Tuning an antibody against an N-acetyltransferase domain-containing protein

The starting design was an antibody Fv set against two helical stretches and the nearby loops of an N-acetyltransferase domain-containing protein. All structures and effects described here were computed and may not reflect real binding.

Target: MVHLFEGDNMNIEYKETHDFTREQLEELFLSVEWSSGHYPDKLVIAMKNFKTVISAWDGDKLIGMICAMDDGIMNAYVHYLLVNPKYHGLKIGRTLVSMIKEHYKDYLRIAVIAYDKELHFYENCGFEKSKDASPMFITSLWT

Starting design: VH: EVQLVQSGAEVKKPGSSVKVSCKASGYTFTSYDMHWVRQAPGQGLEWIGYIAASGSYTKYAQKFQGRVTLTSDKSTSTAYMELSSLRSEDTAVYYCARDDIDYSFMDVWGQGTTVTVSS VL: DIQMTQSPSSLSASVGDRVTITCRASEHIFDILSWYQQKPGKVPKLLIYNANSLEEGVPSRFSGSGSGTDFTLTISSLQPEDVATYYCQHYFRATLTFGQGTRLEIK

Predicted complex (target, then binder):
Amino acid sequence: MVHLFEGDNMNIEYKETHDFTREQLEELFLSVEWSSGHYPDKLVIAMKNFKTVISAWDGDKLIGMICAMDDGIMNAYVHYLLVNPKYHGLKIGRTLVSMIKEHYKDYLRIAVIAYDKELHFYENCGFEKSKDASPMFITSLWT
Amino acid sequence: EVQLVQSGAEVKKPGSSVKVSCKASGYTFTSYDMHWVRQAPGQGLEWIGYIAASGSYTKYAQKFQGRVTLTSDKSTSTAYMELSSLRSEDTAVYYCARDDIDYSFMDVWGQGTTVTVSS
Amino acid sequence: DIQMTQSPSSLSASVGDRVTITCRASEHIFDILSWYQQKPGKVPKLLIYNANSLEEGVPSRFSGSGSGTDFTLTISSLQPEDVATYYCQHYFRATLTFGQGTRLEIK
């Protein structure tokens, strides 16, 4: 069974916590080659300030997360959704979206800004692409 | 057109093995996990397991652990299910069904392969 | 393992009736639930995903509701072509289980 995962060999645990080490965040963000991974000390602070952070774990290893900001009643914005590529195919991303959707079930809007290659994923999670609105940025971090 | 075309009906004796193929066409094979589901005569749907789109891992229902092996061949866009130590209770129609990577539902199903296990 | 229990196991209804089929999960599965239709002699067909999202090409008389452990498939006005067995299915924690099925017949 070289190069194959065993069925039932991997148990993914999900947590709602704001507490992460810089090393955990750095490893996860750089695993998907996101530029925010070069700022792990800022990420530690950012995670404490996101209103909702749901994370996926393989033992003590942080392997995925979804982060959202909100106004407490009407609008939620999902900013980070990432899964370590070594763990693709375990439905972690889909599960994290389901958890955030349940968390915000009574809100009027859950928004995400998706890369074009992710549109199909988010549409299948129940999001609808905007017809005539575009995201606008002032940024040096395009990833 | 997206299609999953399965191999033909099989008649097997108890104790033997069967290998069913599922040839995919009309889509990017490596973008979808492949599930296997069976249905005994007059019974409901029973999930067997899946093989990841990458081919690098499998997950099996507990009932089938140790008797089933799922494999795939990216070069031919074909998935395979092998079930060993066959019993009469394994008589069923066996389906393959695709599931987009990171989805949680099966949108396209194969036509089914009837496997009959009898003395 | 997460068990999926459907109710009723079978029912008969008249054309035009509102039909309700329920599915209960033994654990909280969020909205990670799908509904399938299997007409006699045919392969299963996806109807509903994410508990309440209608698959493309499925008639609008079909709808899904619920989250957590209790889910419902509704046919607002039963048609003759809706004779089938209906299955719920979860896919939580990379494991998948079908309900036992609900056979729907026309009176």

Heavy- and light-chain residues carry the prefixes H: and L:, and unprefixed residues belong to the target. Numbering is sequential along each chain.

H:Asp33 and H:Asp99 formed salt bridges with the target's Lys91, while CDR-H2 lay against Phe5, Gly89 and Leu90, and CDR-H3 reached His120, Phe121 and Asn124. The light chain covered the helix from Arg94 to Glu102, where L:Asp31 paired with Arg94 and Lys101. Each variant was made from the current lead, initially this design, and compared with it.

H:I101G/H:D102R/L:F30R is worth a look, because it sharply impaired predicted binding. No reliable pose emerged. In the lead, H:Ile101 had grazed Lys91, H:Asp102 had rested on Phe121, and L:Phe30 had covered Met99 and Glu102. Two new arginines may have suited a site containing Lys91, Arg94 and Lys101 poorly, and glycine may have loosened CDR-H3, but these effects could not be separated.

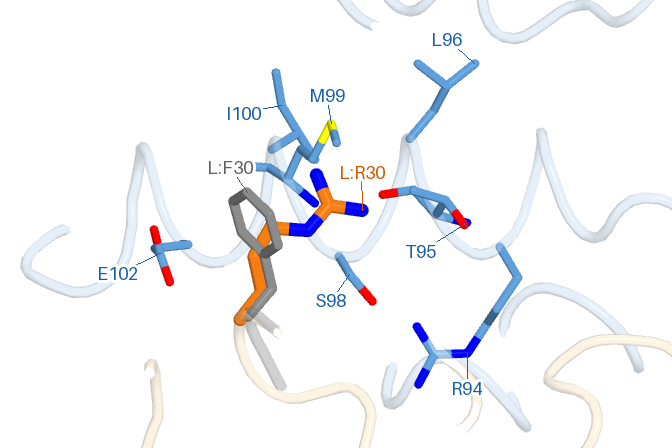
L:F30R laid onto the earlier pose near Ser98, Met99 and Glu102, with the old side chain gray, the new one orange and target residues blue. In every panel, a dashed line is a polar contact in that particular model; the text follows the consensus of the predictions, so the two can differ.

For the H:Y103P variant, predicted affinity declined. The CDR-H3 tyrosine had packed against and hydrogen-bonded to His120 and Asn124, and its backbone had bonded to Lys91. With proline, the complex could not be placed with confidence. Proline restricts the backbone and has no amide hydrogen to donate, so it may have disturbed the loop's shape.

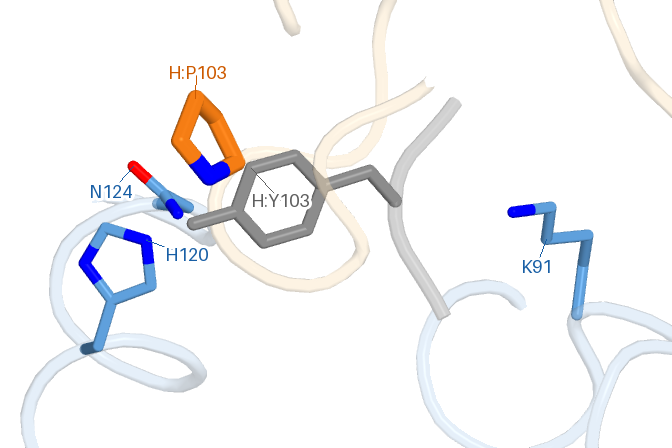
H:Y103P laid onto the earlier pose beside Lys91, His120 and Asn124.

The effect of H:Y57I on predicted binding was favorable. In CDR-H2, tyrosine had leaned on both Phe5 and Leu90, whereas isoleucine packed only on Leu90. A compact aliphatic side chain may have fitted that leucine more comfortably, although the contacts alone did not explain the gain. This variant became the current lead.

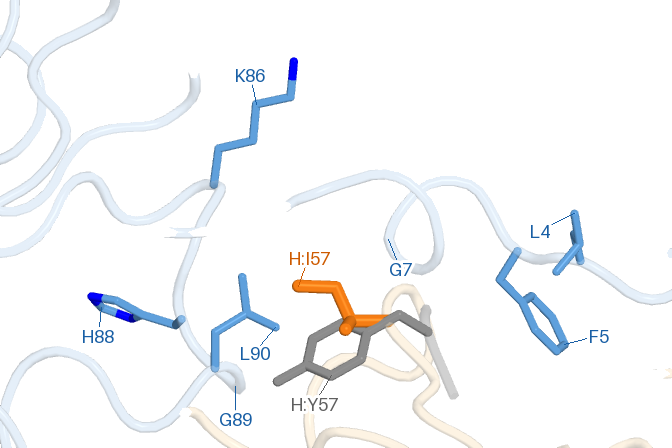
H:Y57I near Phe5, Gly89 and Leu90.

H:Y103F/L:D31E/L:F92G is of interest because it greatly weakened modelled binding. H:Tyr103 had been hydrogen-bonding to His120 and Asn124, L:Asp31 to Ser98 alongside its salt bridges, and L:Phe92 had packed on Thr95 and Met99. The variant, which yielded no dependable pose, dropped a hydroxyl, lengthened an acid and removed an entire hydrophobic side chain. Even the conservative-looking changes could not be cleared of blame.

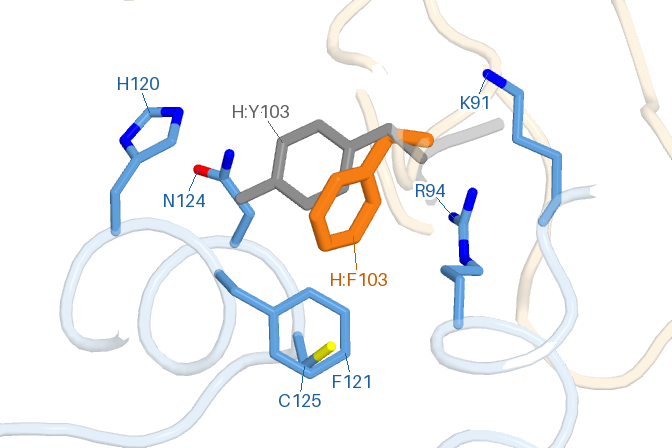
H:Y103F near Lys91, His120, Phe121 and Asn124.

For the L:I32F variant, expected affinity fell steeply. The isoleucine in CDR-L1 had sat against Ser98 on the target helix, and with phenylalanine the binding geometry became uncertain. Both residues are hydrophobic, so the likely problem was shape: a broad, rigid ring may not have fitted so close to the helix.

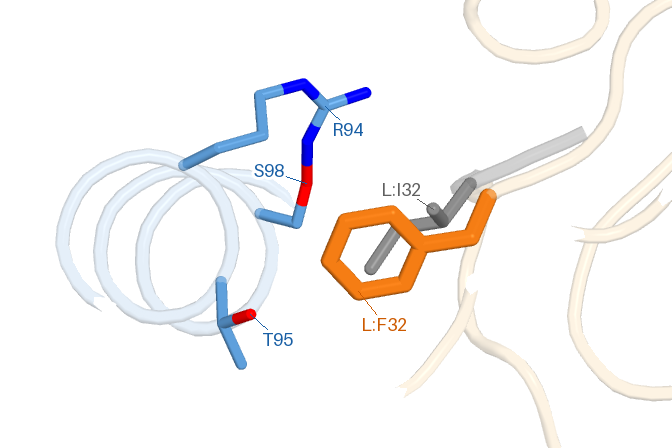
L:I32F facing Arg94, Thr95 and Ser98.

The effect of H:S56L/L:F30H/L:A94Y on predicted binding was strongly detrimental. H:Ser56 had only brushed Phe5, L:Phe30 had spanned Ser98, Met99 and Glu102, and L:Ala94 had nestled against Leu90. No trustworthy complex was obtained. Enlarging the small residues could have caused crowding, and histidine offered Met99 a more polar partner, but no single cause was established.

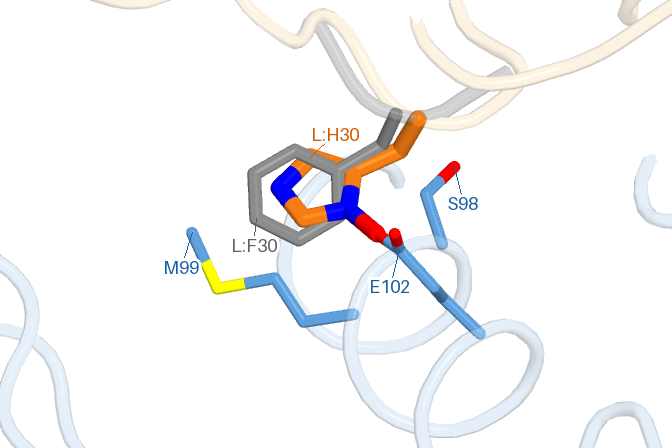
L:F30H beside Ser98, Met99 and Glu102.

L:R93Q is worth noting, because it left predicted binding about the same. The CDR-L3 arginine had made only glancing contact with Tyr14. Glutamine hydrogen-bonded to the backbone of Ile12, and elsewhere H:Phe105 came to pack on Asn124. These additions brought no clear benefit, perhaps because a bond at the rim largely replaces one to water. The change was not kept.

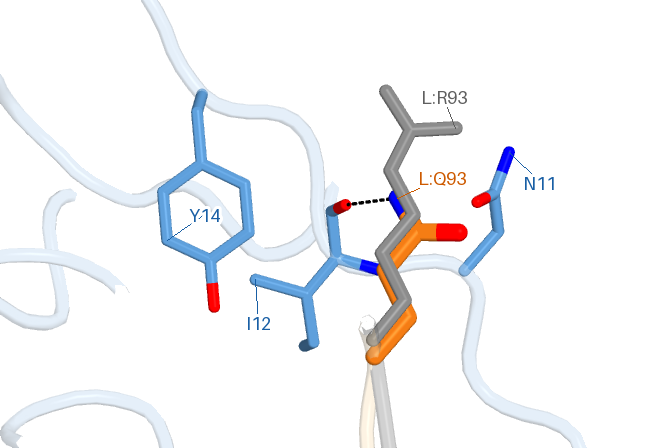
L:R93Q near Asn11, Ile12 and Tyr14.

For the L:F30L/L:D31Y/L:A94T variant, computed affinity dropped sharply. Tyrosine removed the charge with which L:Asp31 had engaged Arg94 and Lys101, a plausible contributor. However, the ring over Met99 was also gone, and a branched residue replaced the alanine beside Leu90. With no well-defined pose, the loss could be assigned only to the combination.

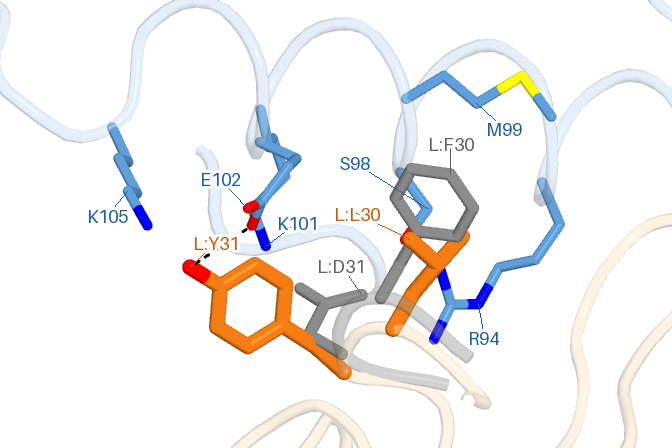
L:D31Y and L:F30L along Arg94, Ser98, Met99, Lys101 and Glu102.

The effect of H:D100E on predicted binding was neutral. The CDR-H3 aspartate had bonded to Lys91 through its backbone. The longer glutamate instead packed on and hydrogen-bonded to His120, while L:Phe30 lost its contact with Ser98. Gains and losses seemed to cancel, and the current lead stayed.

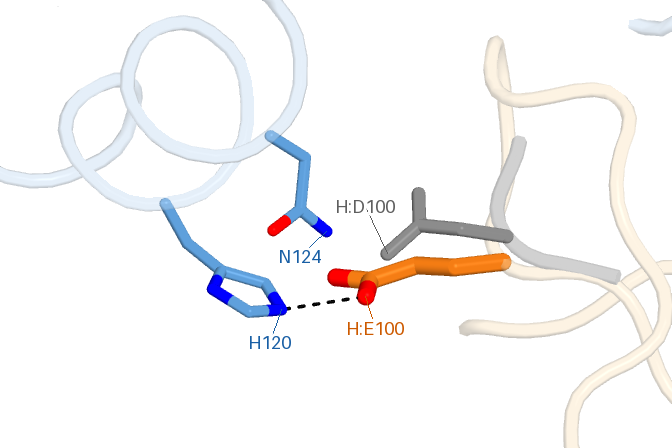
H:D100E near His120 and Asn124.

H:Y103N deserves a look, because it scarcely moved expected binding. Asparagine gave up the tyrosine's contacts with His120, Phe121 and Asn124, but retained the backbone bond to Lys91 and packed on Arg94. H:Phe105 picked up Asn124, and L:Ala94 replaced L:Tyr91 against Lys91. The aromatic ring thus appeared dispensable, suggesting that proline's trouble had lain in the backbone. Tyrosine remained in the lead.

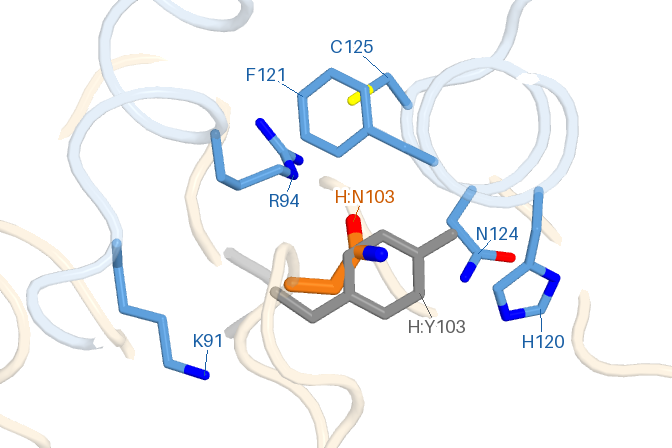
H:Y103N among Lys91, Arg94, His120, Phe121 and Asn124.

For the H:D99E/L:F30Y/L:Y91D variant, predicted affinity improved. H:Glu99 preserved the salt bridge to Lys91, and L:Tyr30 covered Ser98, Met99 and Glu102 as phenylalanine had. L:Asp91 made only light contact with Lys91, where tyrosine had packed against it. Extra negative charge near Lys91 and Arg94 may have helped, though no change could be credited individually. All three were carried into the new lead.

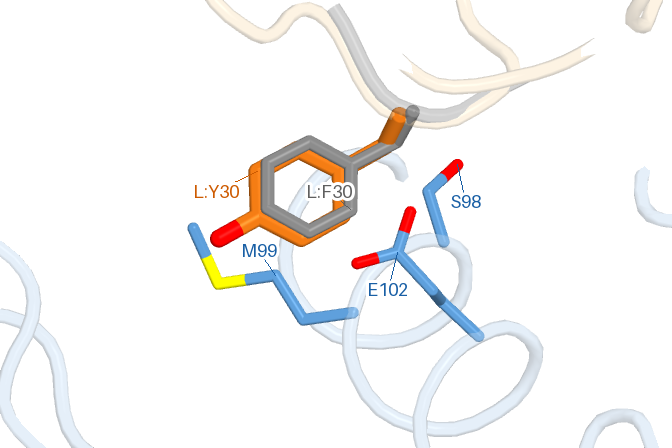
L:F30Y against Ser98, Met99 and Glu102.

The effect of L:R93Q on modelled binding, in this new background, was neutral. Arginine had skimmed Asn11 and Ile12, and glutamine just as lightly touched Ile12, Tyr14 and Thr95. The earlier hydrogen bond did not reappear, consistent with a loosely held edge position. The lead was unchanged.

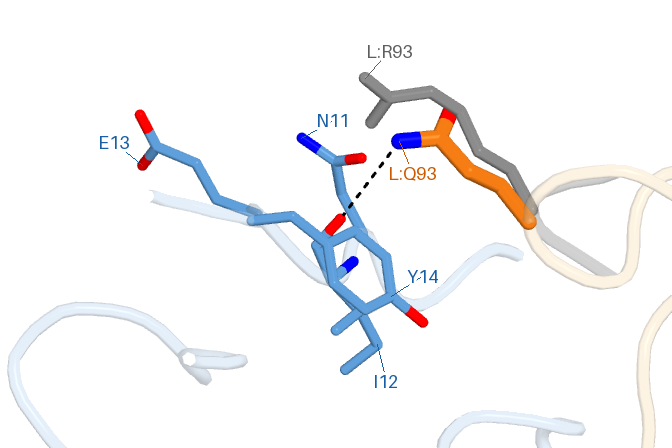
L:R93Q near Asn11, Ile12 and Tyr14.

H:D102A/L:Y30E/L:R93K merits attention, because it severely impaired predicted binding. The variant had no convincing pose. H:Asp102 had packed on Phe121, while L:Arg93 had contributed little contact. Glutamate at L:30 took away the ring over Met99 and would have put a negative charge beside Glu102. That made it a reasonable suspect, but it was not tested alone.

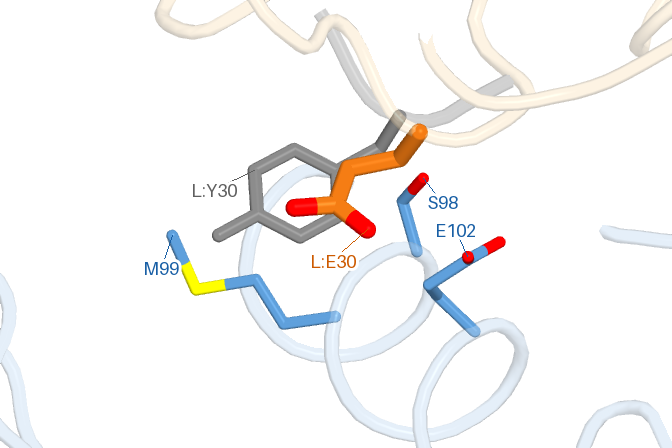
L:Y30E beside Ser98, Met99 and Glu102.

For the L:I32M variant, expected affinity rose. Methionine packed on Arg94, Thr95 and Ser98, just as isoleucine did in the current lead, so the visible differences lay elsewhere. L:Asp91 gained a salt bridge with Arg94, and H:Lys59 settled against Leu90. Meanwhile H:Asp100 and H:Ile101 lost backbone bonds to Lys91, and H:Tyr103 lost its hydrogen bond to Asn124. A flexible, unbranched side chain may have let the interface reseat in a way that phenylalanine could not. This variant took over as lead.

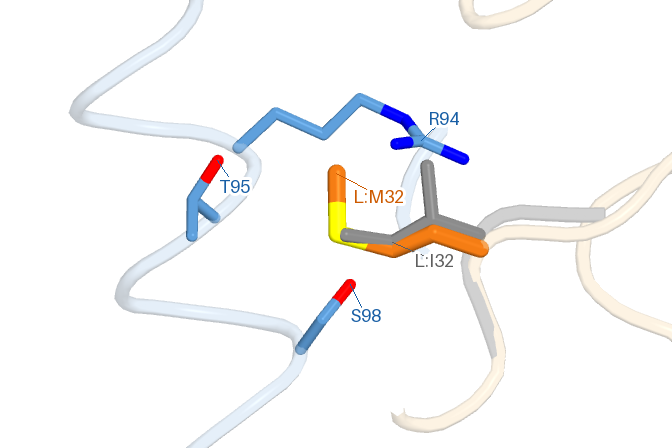
L:I32M against Arg94, Thr95 and Ser98.

The effect of H:Y103P/H:S104A/L:R93Q on predicted binding was detrimental. Proline packed on Arg94 and Asn124 but lacked the tyrosine's contacts with His120. Alanine at H:104 lost the serine's hydrogen bond to Arg94 and hardly reached it, and L:Gln93 had no lasting target contact. H:Lys59 also left Leu90. New hydrogen bonds from H:Asp100 to His120 and Asn124 were apparently not enough to compensate.

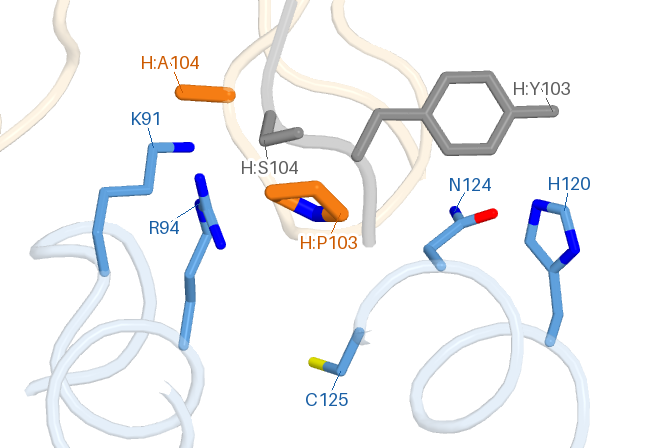
H:Y103P and H:S104A near Arg94, His120 and Asn124.

H:Y103P alone is worth revisiting, because it weakened computed binding in the current lead. Proline again exchanged His120 for Arg94 while staying against Asn124. H:Asp100 gained a hydrogen bond to His120, and H:Ser104 stopped packing on Arg94. Proline was therefore enough to cause a decline without the other changes. Since asparagine had earlier given up His120 at no clear cost, a constrained loop remained the likelier explanation.

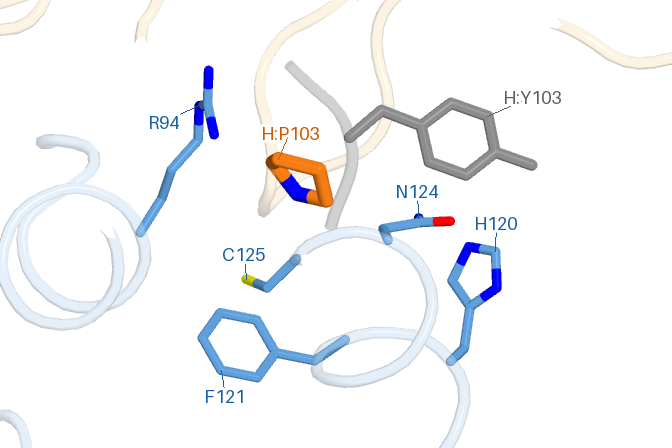
H:Y103P near Arg94, His120 and Asn124.

For the L:R93L variant, predicted affinity held steady. Leucine packed on Tyr14, whereas arginine had merely grazed Ile12. Like the polar contact made by glutamine, this hydrophobic one seemed too peripheral to matter, and it was not adopted.

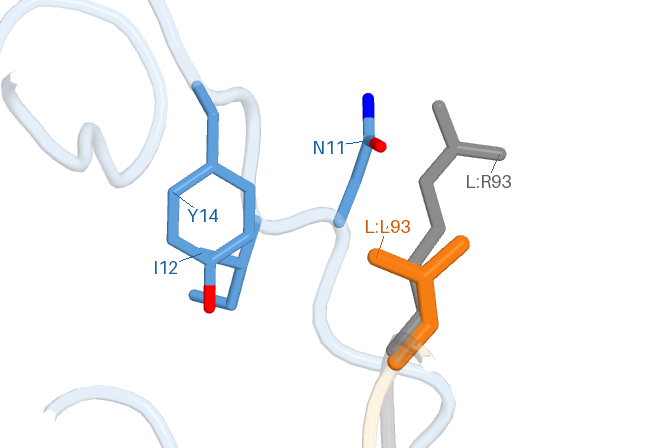
L:R93L near Asn11, Ile12 and Tyr14.

The best design overall carried H:Y57I/H:D99E/L:F30Y/L:I32M/L:Y91D. It was predicted to bind far better than the starting design, with a confidently modelled interface.

Final design: VH: EVQLVQSGAEVKKPGSSVKVSCKASGYTFTSYDMHWVRQAPGQGLEWIGYIAASGSITKYAQKFQGRVTLTSDKSTSTAYMELSSLRSEDTAVYYCAREDIDYSFMDVWGQGTTVTVSS VL: DIQMTQSPSSLSASVGDRVTITCRASEHIYDMLSWYQQKPGKVPKLLIYNANSLEEGVPSRFSGSGSGTDFTLTISSLQPEDVATYYCQHDFRATLTFGQGTRLEIK

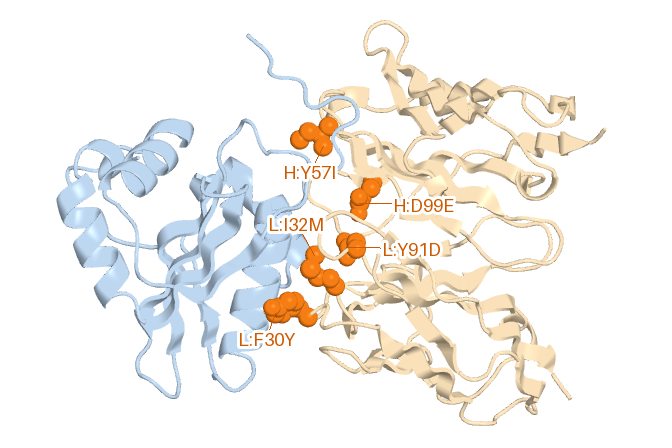
The whole final complex, with the target pale blue, the binder pale orange and the side chains that differ from the start as orange spheres.

The predictions favored a binder that met this target's basic residues with acids: H:Asp33 and H:Glu99 at Lys91, L:Asp91 at Arg94, and L:Asp31 at Lys101. Along the helix, they favored flexible methionine at L:32, with aromatic rings at L:30 and L:92 covering Met99. The support for those rings and for L:Asp31 was indirect, since they were only replaced in combinations. Leu90 was better served by isoleucine than tyrosine at H:57, with a small alanine at L:94 alongside.

CDR-H3 held His120, Phe121 and Asn124 through H:Asp102 and H:Tyr103, and Arg94 through H:Ser104, though it tolerated asparagine at H:103 and glutamate at H:100. L:93 accepted charged, polar and hydrophobic side chains with little predicted difference. The clearest things to avoid were proline at H:103 and phenylalanine at L:32, followed, more tentatively, by a charged residue at L:30 and extra positive charge facing the basic patch.